# Substitutions in a minibinder against a cupin barrel protein

The target is Cupin 2 conserved barrel domain-containing protein.

Target sequence: MSTFTRDNTELAVDVPGAGQQHRAEAGGMTIALERWNAGLDTAEWFADLPGGACQEPHWGYCLKGRVTMRYADGGTEEITAGQAYYIRPGHNAHLVEDTEFVEFTLADRTPGINTVELESAGQR

Starting minibinder sequence: QLLANYDFDFDVRREPDTVTLTMLARRRASGKVILRATFTAPRAEADLDDLAARAIDRFKDFLRNTL

Backbone model:
């Protein structure tokens, strides 16, 4: 059995002035414990990716605060404390509050790495 | 290539028992630092090329696995 806390996991992401992610790998998932300051907007991180957005889906649970999700195909969604969530590909985030969540991403996605390109190339 | 849109600055600190590599990743278009990553290895096992490769891999993972 494995339990993960900020104290027993690797500090994997440190964005100066914005926040941090602690990370572990288990069961085919990346398990991320994330804390972000109000004012964070991810547009700068993903600006040079396809669609100016992150294309990896995420699952999680919001422990504190609020995140506004913006999608490249249009639309917005809001995630607040006490909610489990699914974030679909083509996303950016904006935080008006200090926010904390646990987030899961598939750790080995060889098919998932090319899923958007394969779907785009093949119409069936 | 996607990495061509970023600048990476590496700092290496050598201690008696460890070697630490710190990477700052900056988006070229804005000049803004968007990631700092730190990697430490025992001095006897330290391989700077491996540490740098791990840092670049962390940057790629950051773009996939964060928010």
């Amino acid at each position: 059995m494995s339990t993960f806390t900020r104290d027993n996991t690797e500090l994997a992401v440190d964005v100066p002035g914005a926040g941090q992610q602690h990370r572990a790998e288990a069961g085919g998932m990346t398990i991320a414990l994330e804390r972000w300051n109000a004012g964070l907007d991810t547009a700068e991180w993903f600006a040079d990716l396809p669609g100016g957005a992150c294309q990896e889906p995420h699952w999680g649970y919001c422990l504190k605060g609020r995140v506004t999700m913006r999608y490249a195909d249009g639309g917005t969604e809001e995630i607040t404390a006490g909610q489990a969530y699914y974030i679909r590909p083509g996303h950016n985030a904006h935080l008006v509050e200090d926010t904390e969540f646990v987030e899961f991403t598939l750790a080995d996605r060889t098919p998932g790495i090319n899923t958007v390109e394969l779907e785009s190339a093949g119409q069936r | 290539q996607l990495l061509a849109n970023y600048d990476f600055d590496f700092d290496v600190r050598r201690e008696p028992d460890t070697v630490t590599l710190t990477m700052l990743a900056r988006r070229r278009a804005s000049g803004k630092v968007i990631l700092r990553a730190t990697f430490t290895a025992p001095r006897a096992e330290a391989d700077l090329d491996d540490l740098a490769a791990r840092a670049i891999d962390r940057f790629k993972d950051f773009l996939r696995n964060t928010l």

All structures and binding effects here come from computation, not measurement.

1. The first variant is L67M, at the binder's C-terminus. The leucine sits against target W36, T42, W45 and F101, and its backbone hydrogen bonds to target H91 and E103. The prediction is that the binder probably holds the target about as tightly as before, so the starting design stays. Methionine keeps those contacts and adds a backbone hydrogen bond to target E34. This largely aromatic pocket seems to accept either of these similarly sized hydrophobic side chains.

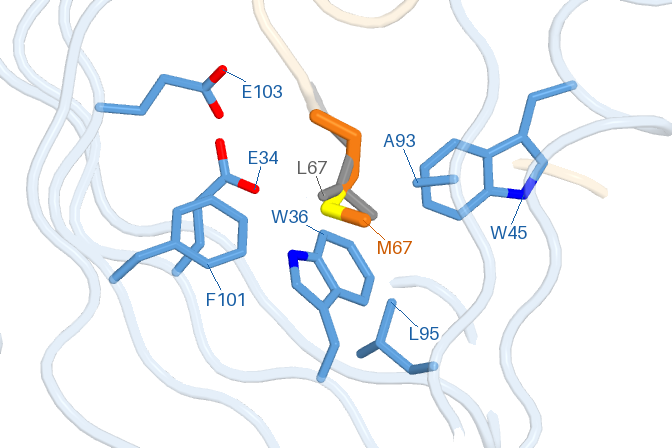
L67M among target W36, W45 and F101, with the old side chain in gray, the new one in orange and target residues in blue. Each close-up shows one of several predicted models, with close polar atoms joined by dashes; a bond that most other predictions lack is treated as absent in the text.

2. This variant combines S30N and F62W. Binder S30, in a loop, hydrogen bonds to target E44, while F62, on the binder's helix, rests on target V13, V15 and W45. In the modelling, the pair appears to compromise binding and is dropped. No reliable bound structure emerges, so there are no new contacts to interpret. Tryptophan may be too bulky for that patch, but either substitution could be responsible.

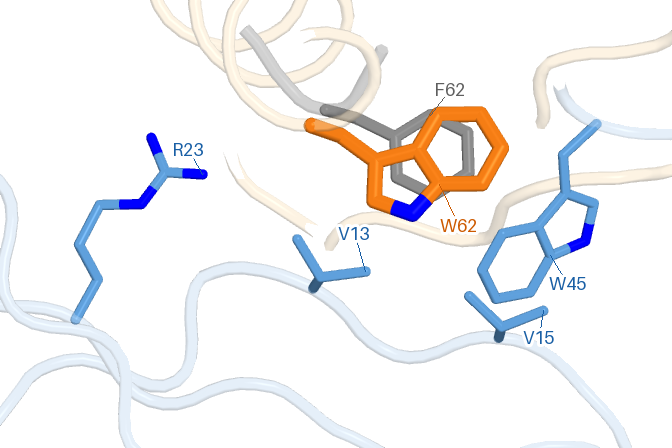
F62W with target V13, V15, R23 and W45.

3. Next is L35I, on the binder's third strand, where leucine leans on target V13. Against the starting design, predicted binding comes out better, and L35I is carried forward. Isoleucine only grazes target V13, D14 and V15, so the contacts do not explain the gain. One possibility is that a beta-branched residue, which generally favors strands, steadies the segment where neighboring binder R36 pairs with the backbone of target D14.

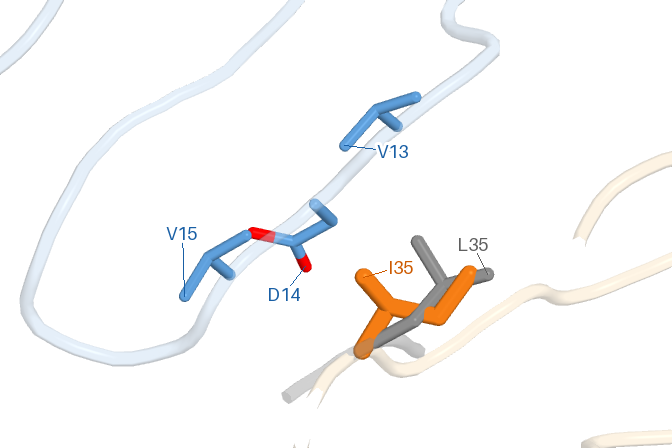
L35I beside target V13, D14 and V15.

4. L2N and N5R both alter the binder's N-terminal loop, where L2 touches target D48 and L49, and N5 touches target D48. Together they are predicted to leave binding essentially unchanged, and neither is kept. The new asparagine has no consistent partner, and the arginine lies against target D48 without forming a salt bridge. Binder R64 also loses contact with target E56. The loop may contribute little, although opposing effects could be cancelling.

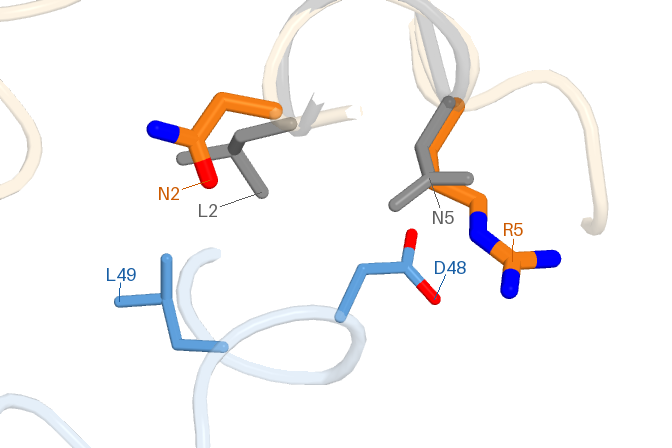
L2N and N5R near target D48 and L49.

5. Here E15D comes with N65F. Binder E15, on the first strand, has no lasting contact with the target. Binder N65, on the helix, touches target T30 and T105, and its backbone hydrogen bonds to target Q21. With this pair, the binder is expected to hold the target more tightly, and both join L35I in the best design so far. D15 still has no stable partner, whereas F65 keeps the asparagine's contacts and also lies against target R23. A flat ring can cover threonine methyl groups and an arginine side chain, which makes N65F a plausible explanation, though it is not tested alone.

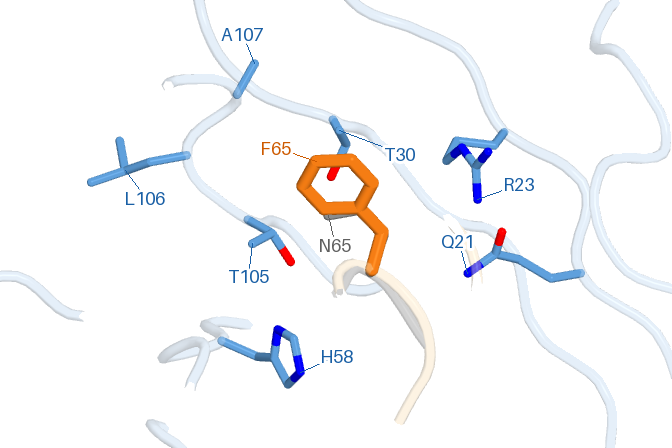
N65F with target Q21, R23, T30 and T105.

6. L63M and F65M put two methionines on the binder's helix. L63 contacts target F46 and L49, and F65 covers target R23, T30 and T105. Going by the prediction, the pair probably leaves the binder less tightly bound, so it is set aside. M63 keeps its partners and adds target W45, while M65 loses target R23. That fits the idea that a ring is useful at binder position 65, but a cost from L63M cannot be excluded.

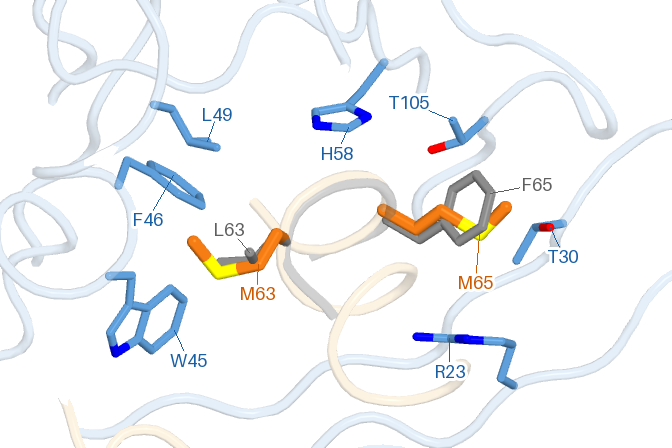
F65M and L63M with target R23, T30, W45, F46, L49 and T105.

7. R27T changes the binder's second strand. The arginine lies along target E44, A47 and D48 and forms salt bridges with both acids. Computationally, the substitution appears to compromise binding, and arginine stays. Threonine touches only target E44. It is short and neutral, so losing the salt bridges is the likely cost, and new contacts from binder Y6 to target W45 and D48 evidently do not make up for it.

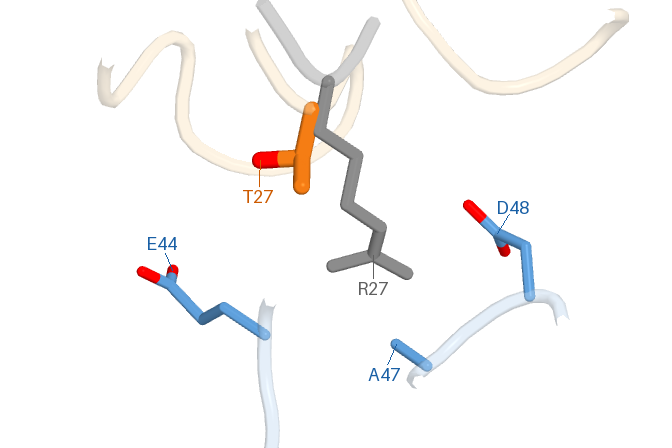
R27T facing target E44, A47 and D48.

8. L67Q replaces the terminal leucine, which fills the pocket of target W36, T42, W45 and F101 while its backbone hydrogen bonds to target E34, H91 and E103. Compared with the best design so far, predicted binding is far worse, and the variant is discarded. Glutamine instead lies against target I87, F101 and E103, without those backbone bonds. Binder F65 also loses target Q21, R23 and T30. A polar amide probably suits the hydrophobic pocket poorly, and its displacement seems to unsettle the end of the helix too.

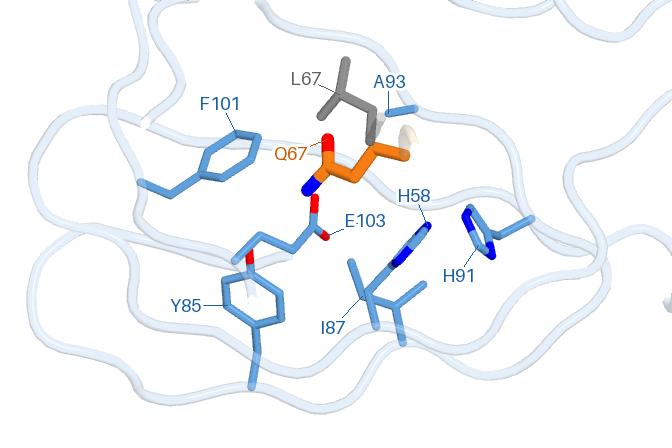
L67Q with target I87, H91, F101 and E103.

9. F62L removes the aromatic ring that the binder's helix sets against target V13 and W45. It weakens modelled binding and is not kept. Leucine reaches the same two residues, but elsewhere binder F65 loses target R23 and binder L2 loses target L49. Having the same partners need not mean an equally good fit: phenylalanine probably fills the space more completely and offers aromatic packing to the tryptophan.

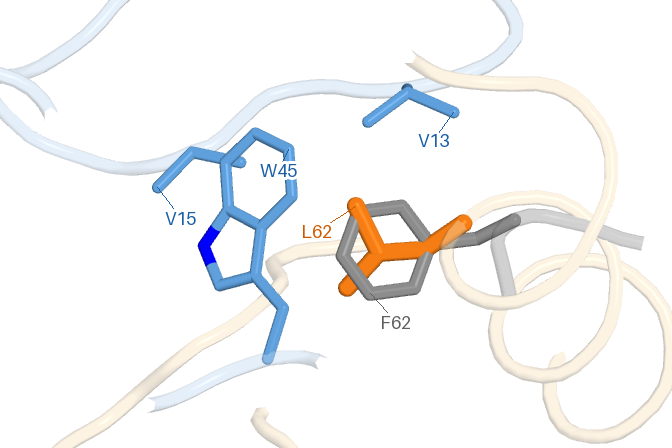
F62L with target V13, V15 and W45.

10. This variant pairs R64K with T66L. Binder R64, on the helix, forms a salt bridge with target E56 and touches target R109. Binder T66, just past the helix, hydrogen bonds to target Q21 and nestles against target W36 and W45. With these substitutions, the binder is predicted to hold the target far more loosely, and both are dropped. The modelled complex is too uncertain to read contacts from. Leucine lacks threonine's hydroxyl and lysine has fewer hydrogen bonding options than arginine, but their effects cannot be separated here.

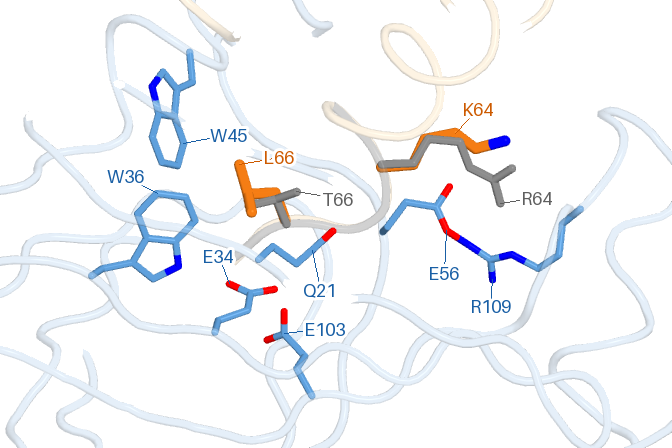
T66L and R64K with target Q21, W36, W45, E56 and R109.

11. S30R and I35R introduce two arginines. Binder S30 hydrogen bonds to target E44, and binder I35 brushes target V13, D14 and V15. The pair probably leaves binding much weaker, according to the prediction, and is rejected. R30 finds no regular partner, while R35 touches target V13 and hydrogen bonds to the backbone of target A12. Binder R27 loses its salt bridge to target E44, and binder R36 loses its backbone pairing with target D14. Disturbing these neighbors may outweigh the new hydrogen bonds from binder N5 and Y6, though neither substitution can be blamed individually.

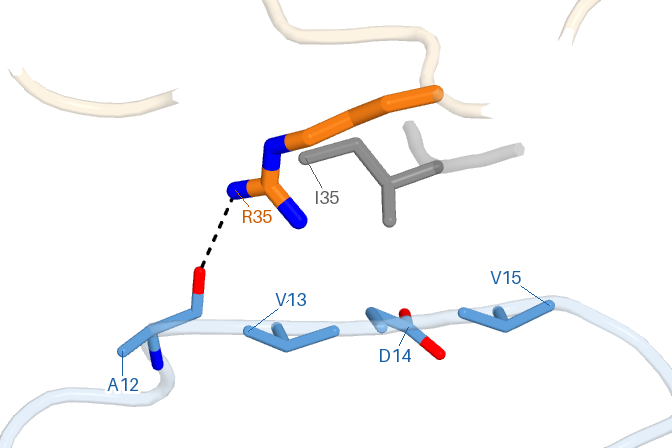
I35R alongside target A12, V13, D14 and V15.

12. L67G removes the side chain that sits among target W36, T42, W45 and F101. In the calculations, it appears to compromise binding severely, so leucine stays. The pocket contacts disappear, and of the backbone hydrogen bonds only the one to target E103 remains. The side chain therefore seems to do two jobs, burying hydrophobic surface and holding the terminal backbone where it can reach target E34 and H91.

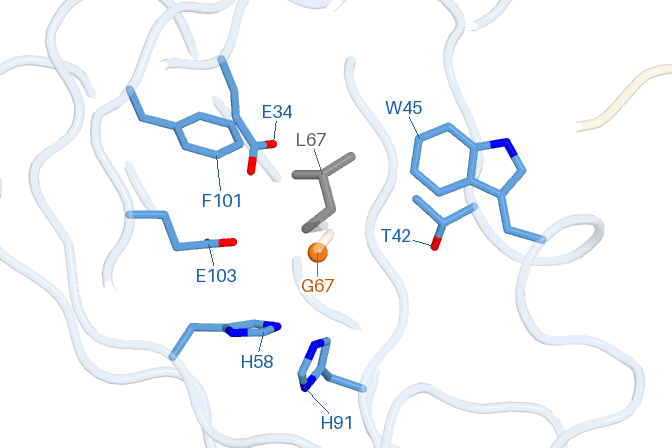
L67G with target E34, T42, W45, H91, F101 and E103.

13. L67Y puts a larger, aromatic residue where leucine meets target W36, T42, W45 and F101. Relative to the best design so far, computed binding is worse, and tyrosine is not adopted. It retains those partners and also reaches target L40, V67, A93 and L95, while its backbone trades the hydrogen bond with target E34 for one with target H58. Broader contact does not help here. The rigid ring may crowd the pocket, or its hydroxyl may be buried without a partner.

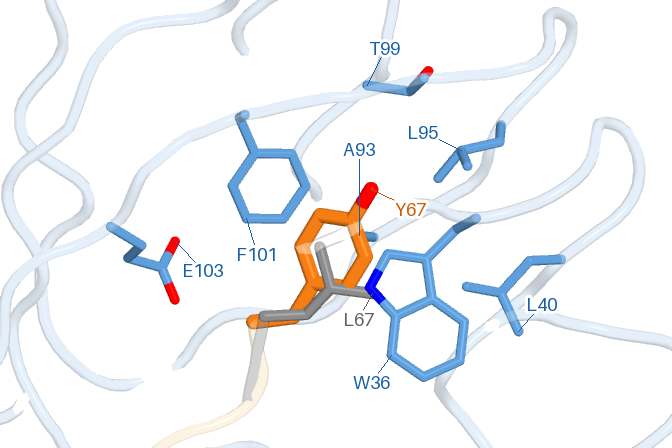
L67Y among target W36, L40, A93, L95 and F101.

14. F65Y adds a hydroxyl to the binder ring that lies on target R23, T30 and T105. It leaves predicted binding about the same, and phenylalanine is retained. Tyrosine makes the same contacts, including the backbone hydrogen bond to target Q21. The shared ring presumably does the work, with room for a hydroxyl but no clear benefit from it.

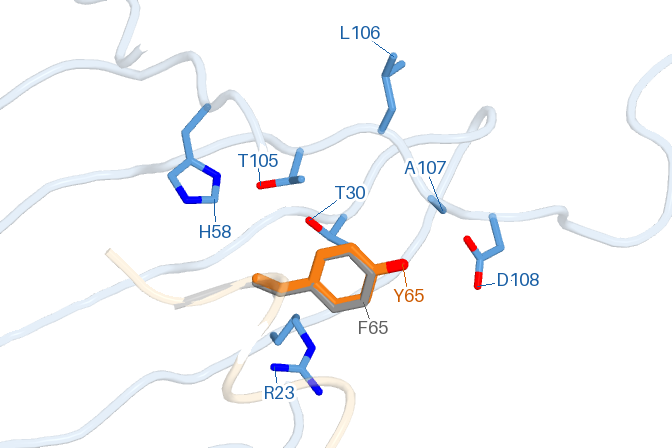
F65Y with target R23, T30, T105 and A107.

15. R27W places tryptophan where the binder's arginine contacts target A47 and forms salt bridges with target E44 and D48. On this binder, the expected result is a much looser hold on the target, and the substitution is dropped. Tryptophan touches target E44 and A47 but forms no salt bridges, and binder S30 loses its hydrogen bond to target E44. Together with R27T, this suggests that the acidic patch needs a positive charge, and that a bulky ring adds a further penalty by disturbing a neighbor.

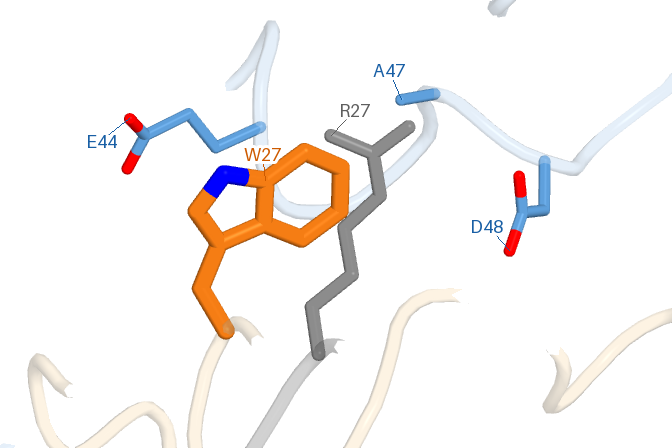
R27W facing target E44, A47 and D48.

16. R58H changes a residue on the binder's helix that forms a salt bridge with target E10 and hydrogen bonds to the backbone of target L11 and A12. It also lies near the like-charged target R23. Judging by the prediction, histidine probably leaves the binder far less tightly bound, so arginine stays. Only the hydrogen bond and packing with target A12 survive. Histidine is shorter and mostly neutral, and the lost links to target E10 and L11 apparently matter more than any relief from repulsion.

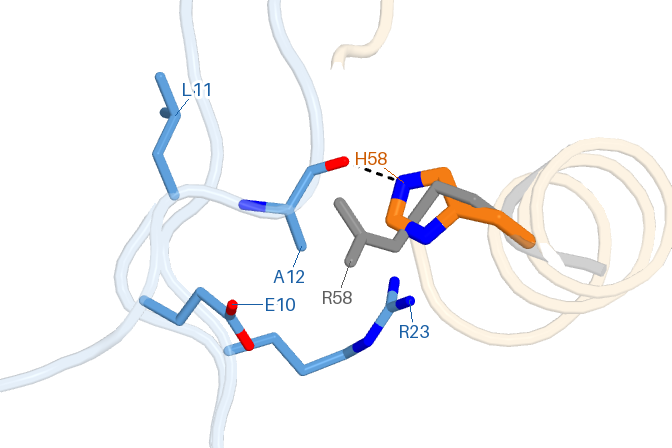
R58H with target E10, L11, A12 and R23.

17. R64H makes the same exchange farther along the binder's helix, where arginine forms a salt bridge with target E56 and touches target R109. In the model it appears to compromise binding, and it is not carried forward. Histidine still rests against target E56 and hydrogen bonds to it, but the salt bridge and the contact with target R109 are gone. A neutral hydrogen bond seems an incomplete replacement for the charge pair.

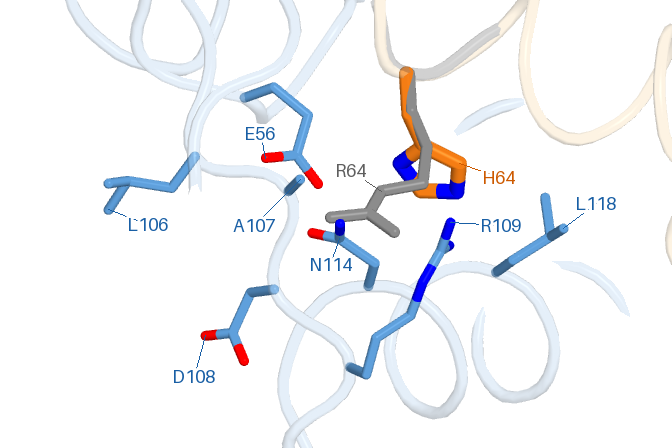
R64H near target E56, D108 and R109.

18. I34L alters the binder's third strand, where isoleucine contacts target W45. Set against the best design so far, predicted binding is better, and the substitution is kept. Leucine maintains that contact and also reaches target E44, although binder L63 no longer touches target F46. Moving the side chain's branch farther from the backbone may fit this surface more closely. L35I is the reverse exchange one residue away, so strand preference alone cannot account for both results.

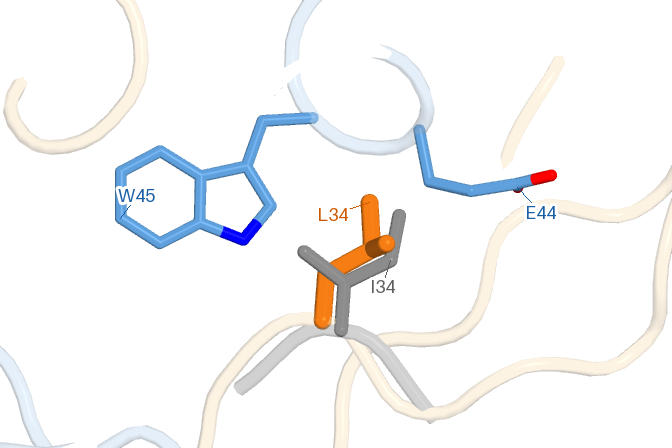
I34L beside target E44 and W45.

The best design overall carries E15D, I34L, L35I and N65F. It is predicted to bind far better than the starting design, and its interface is modelled with confidence.

Final sequence: QLLANYDFDFDVRRDPDTVTLTMLARRRASGKVLIRATFTAPRAEADLDDLAARAIDRFKDFLRFTL

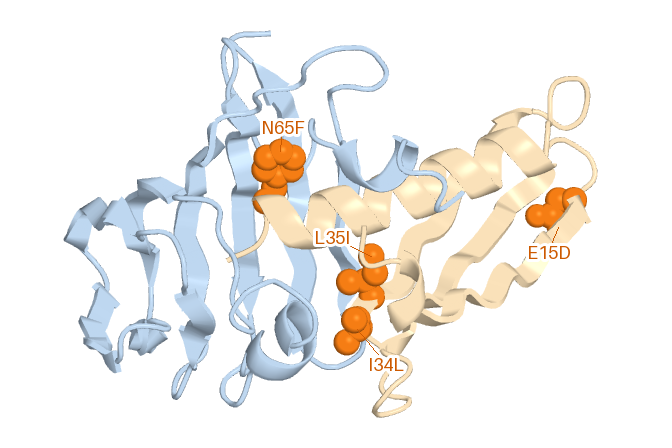
The whole final complex, with the target in pale blue, the binder in pale orange and the side chains that differ from the start as orange spheres.

For this target, the predictions favor a medium-sized hydrophobic residue at binder position 67, seated among target W36, W45 and F101 with its backbone within reach of target E34, H91 and E103. Leucine and methionine do about equally well, tyrosine does worse, and glutamine and glycine do far worse. On the binder's helix, they prefer phenylalanine to leucine at position 62, against target V13 and W45. Phenylalanine and tyrosine serve about equally at position 65, over target R23, T30 and T105, although the case for a ring there rests on paired substitutions. On the third strand, they favor leucine at 34 and isoleucine at 35, next to the backbone pairing between binder R36 and target D14.

Around these hydrophobic contacts, the predictions favor arginines that reach the target's acids: binder R27 to target E44 and D48, binder R58 to target E10, and binder R64 to target E56. Every replacement tried alone at these positions lowers predicted binding, so avoid trading them for neutral residues, even ones that still make contact. Binder S30 and T66, which hydrogen bond to target E44 and Q21 respectively, are reasonable to keep small and polar, with the caveat that each is only changed alongside another residue.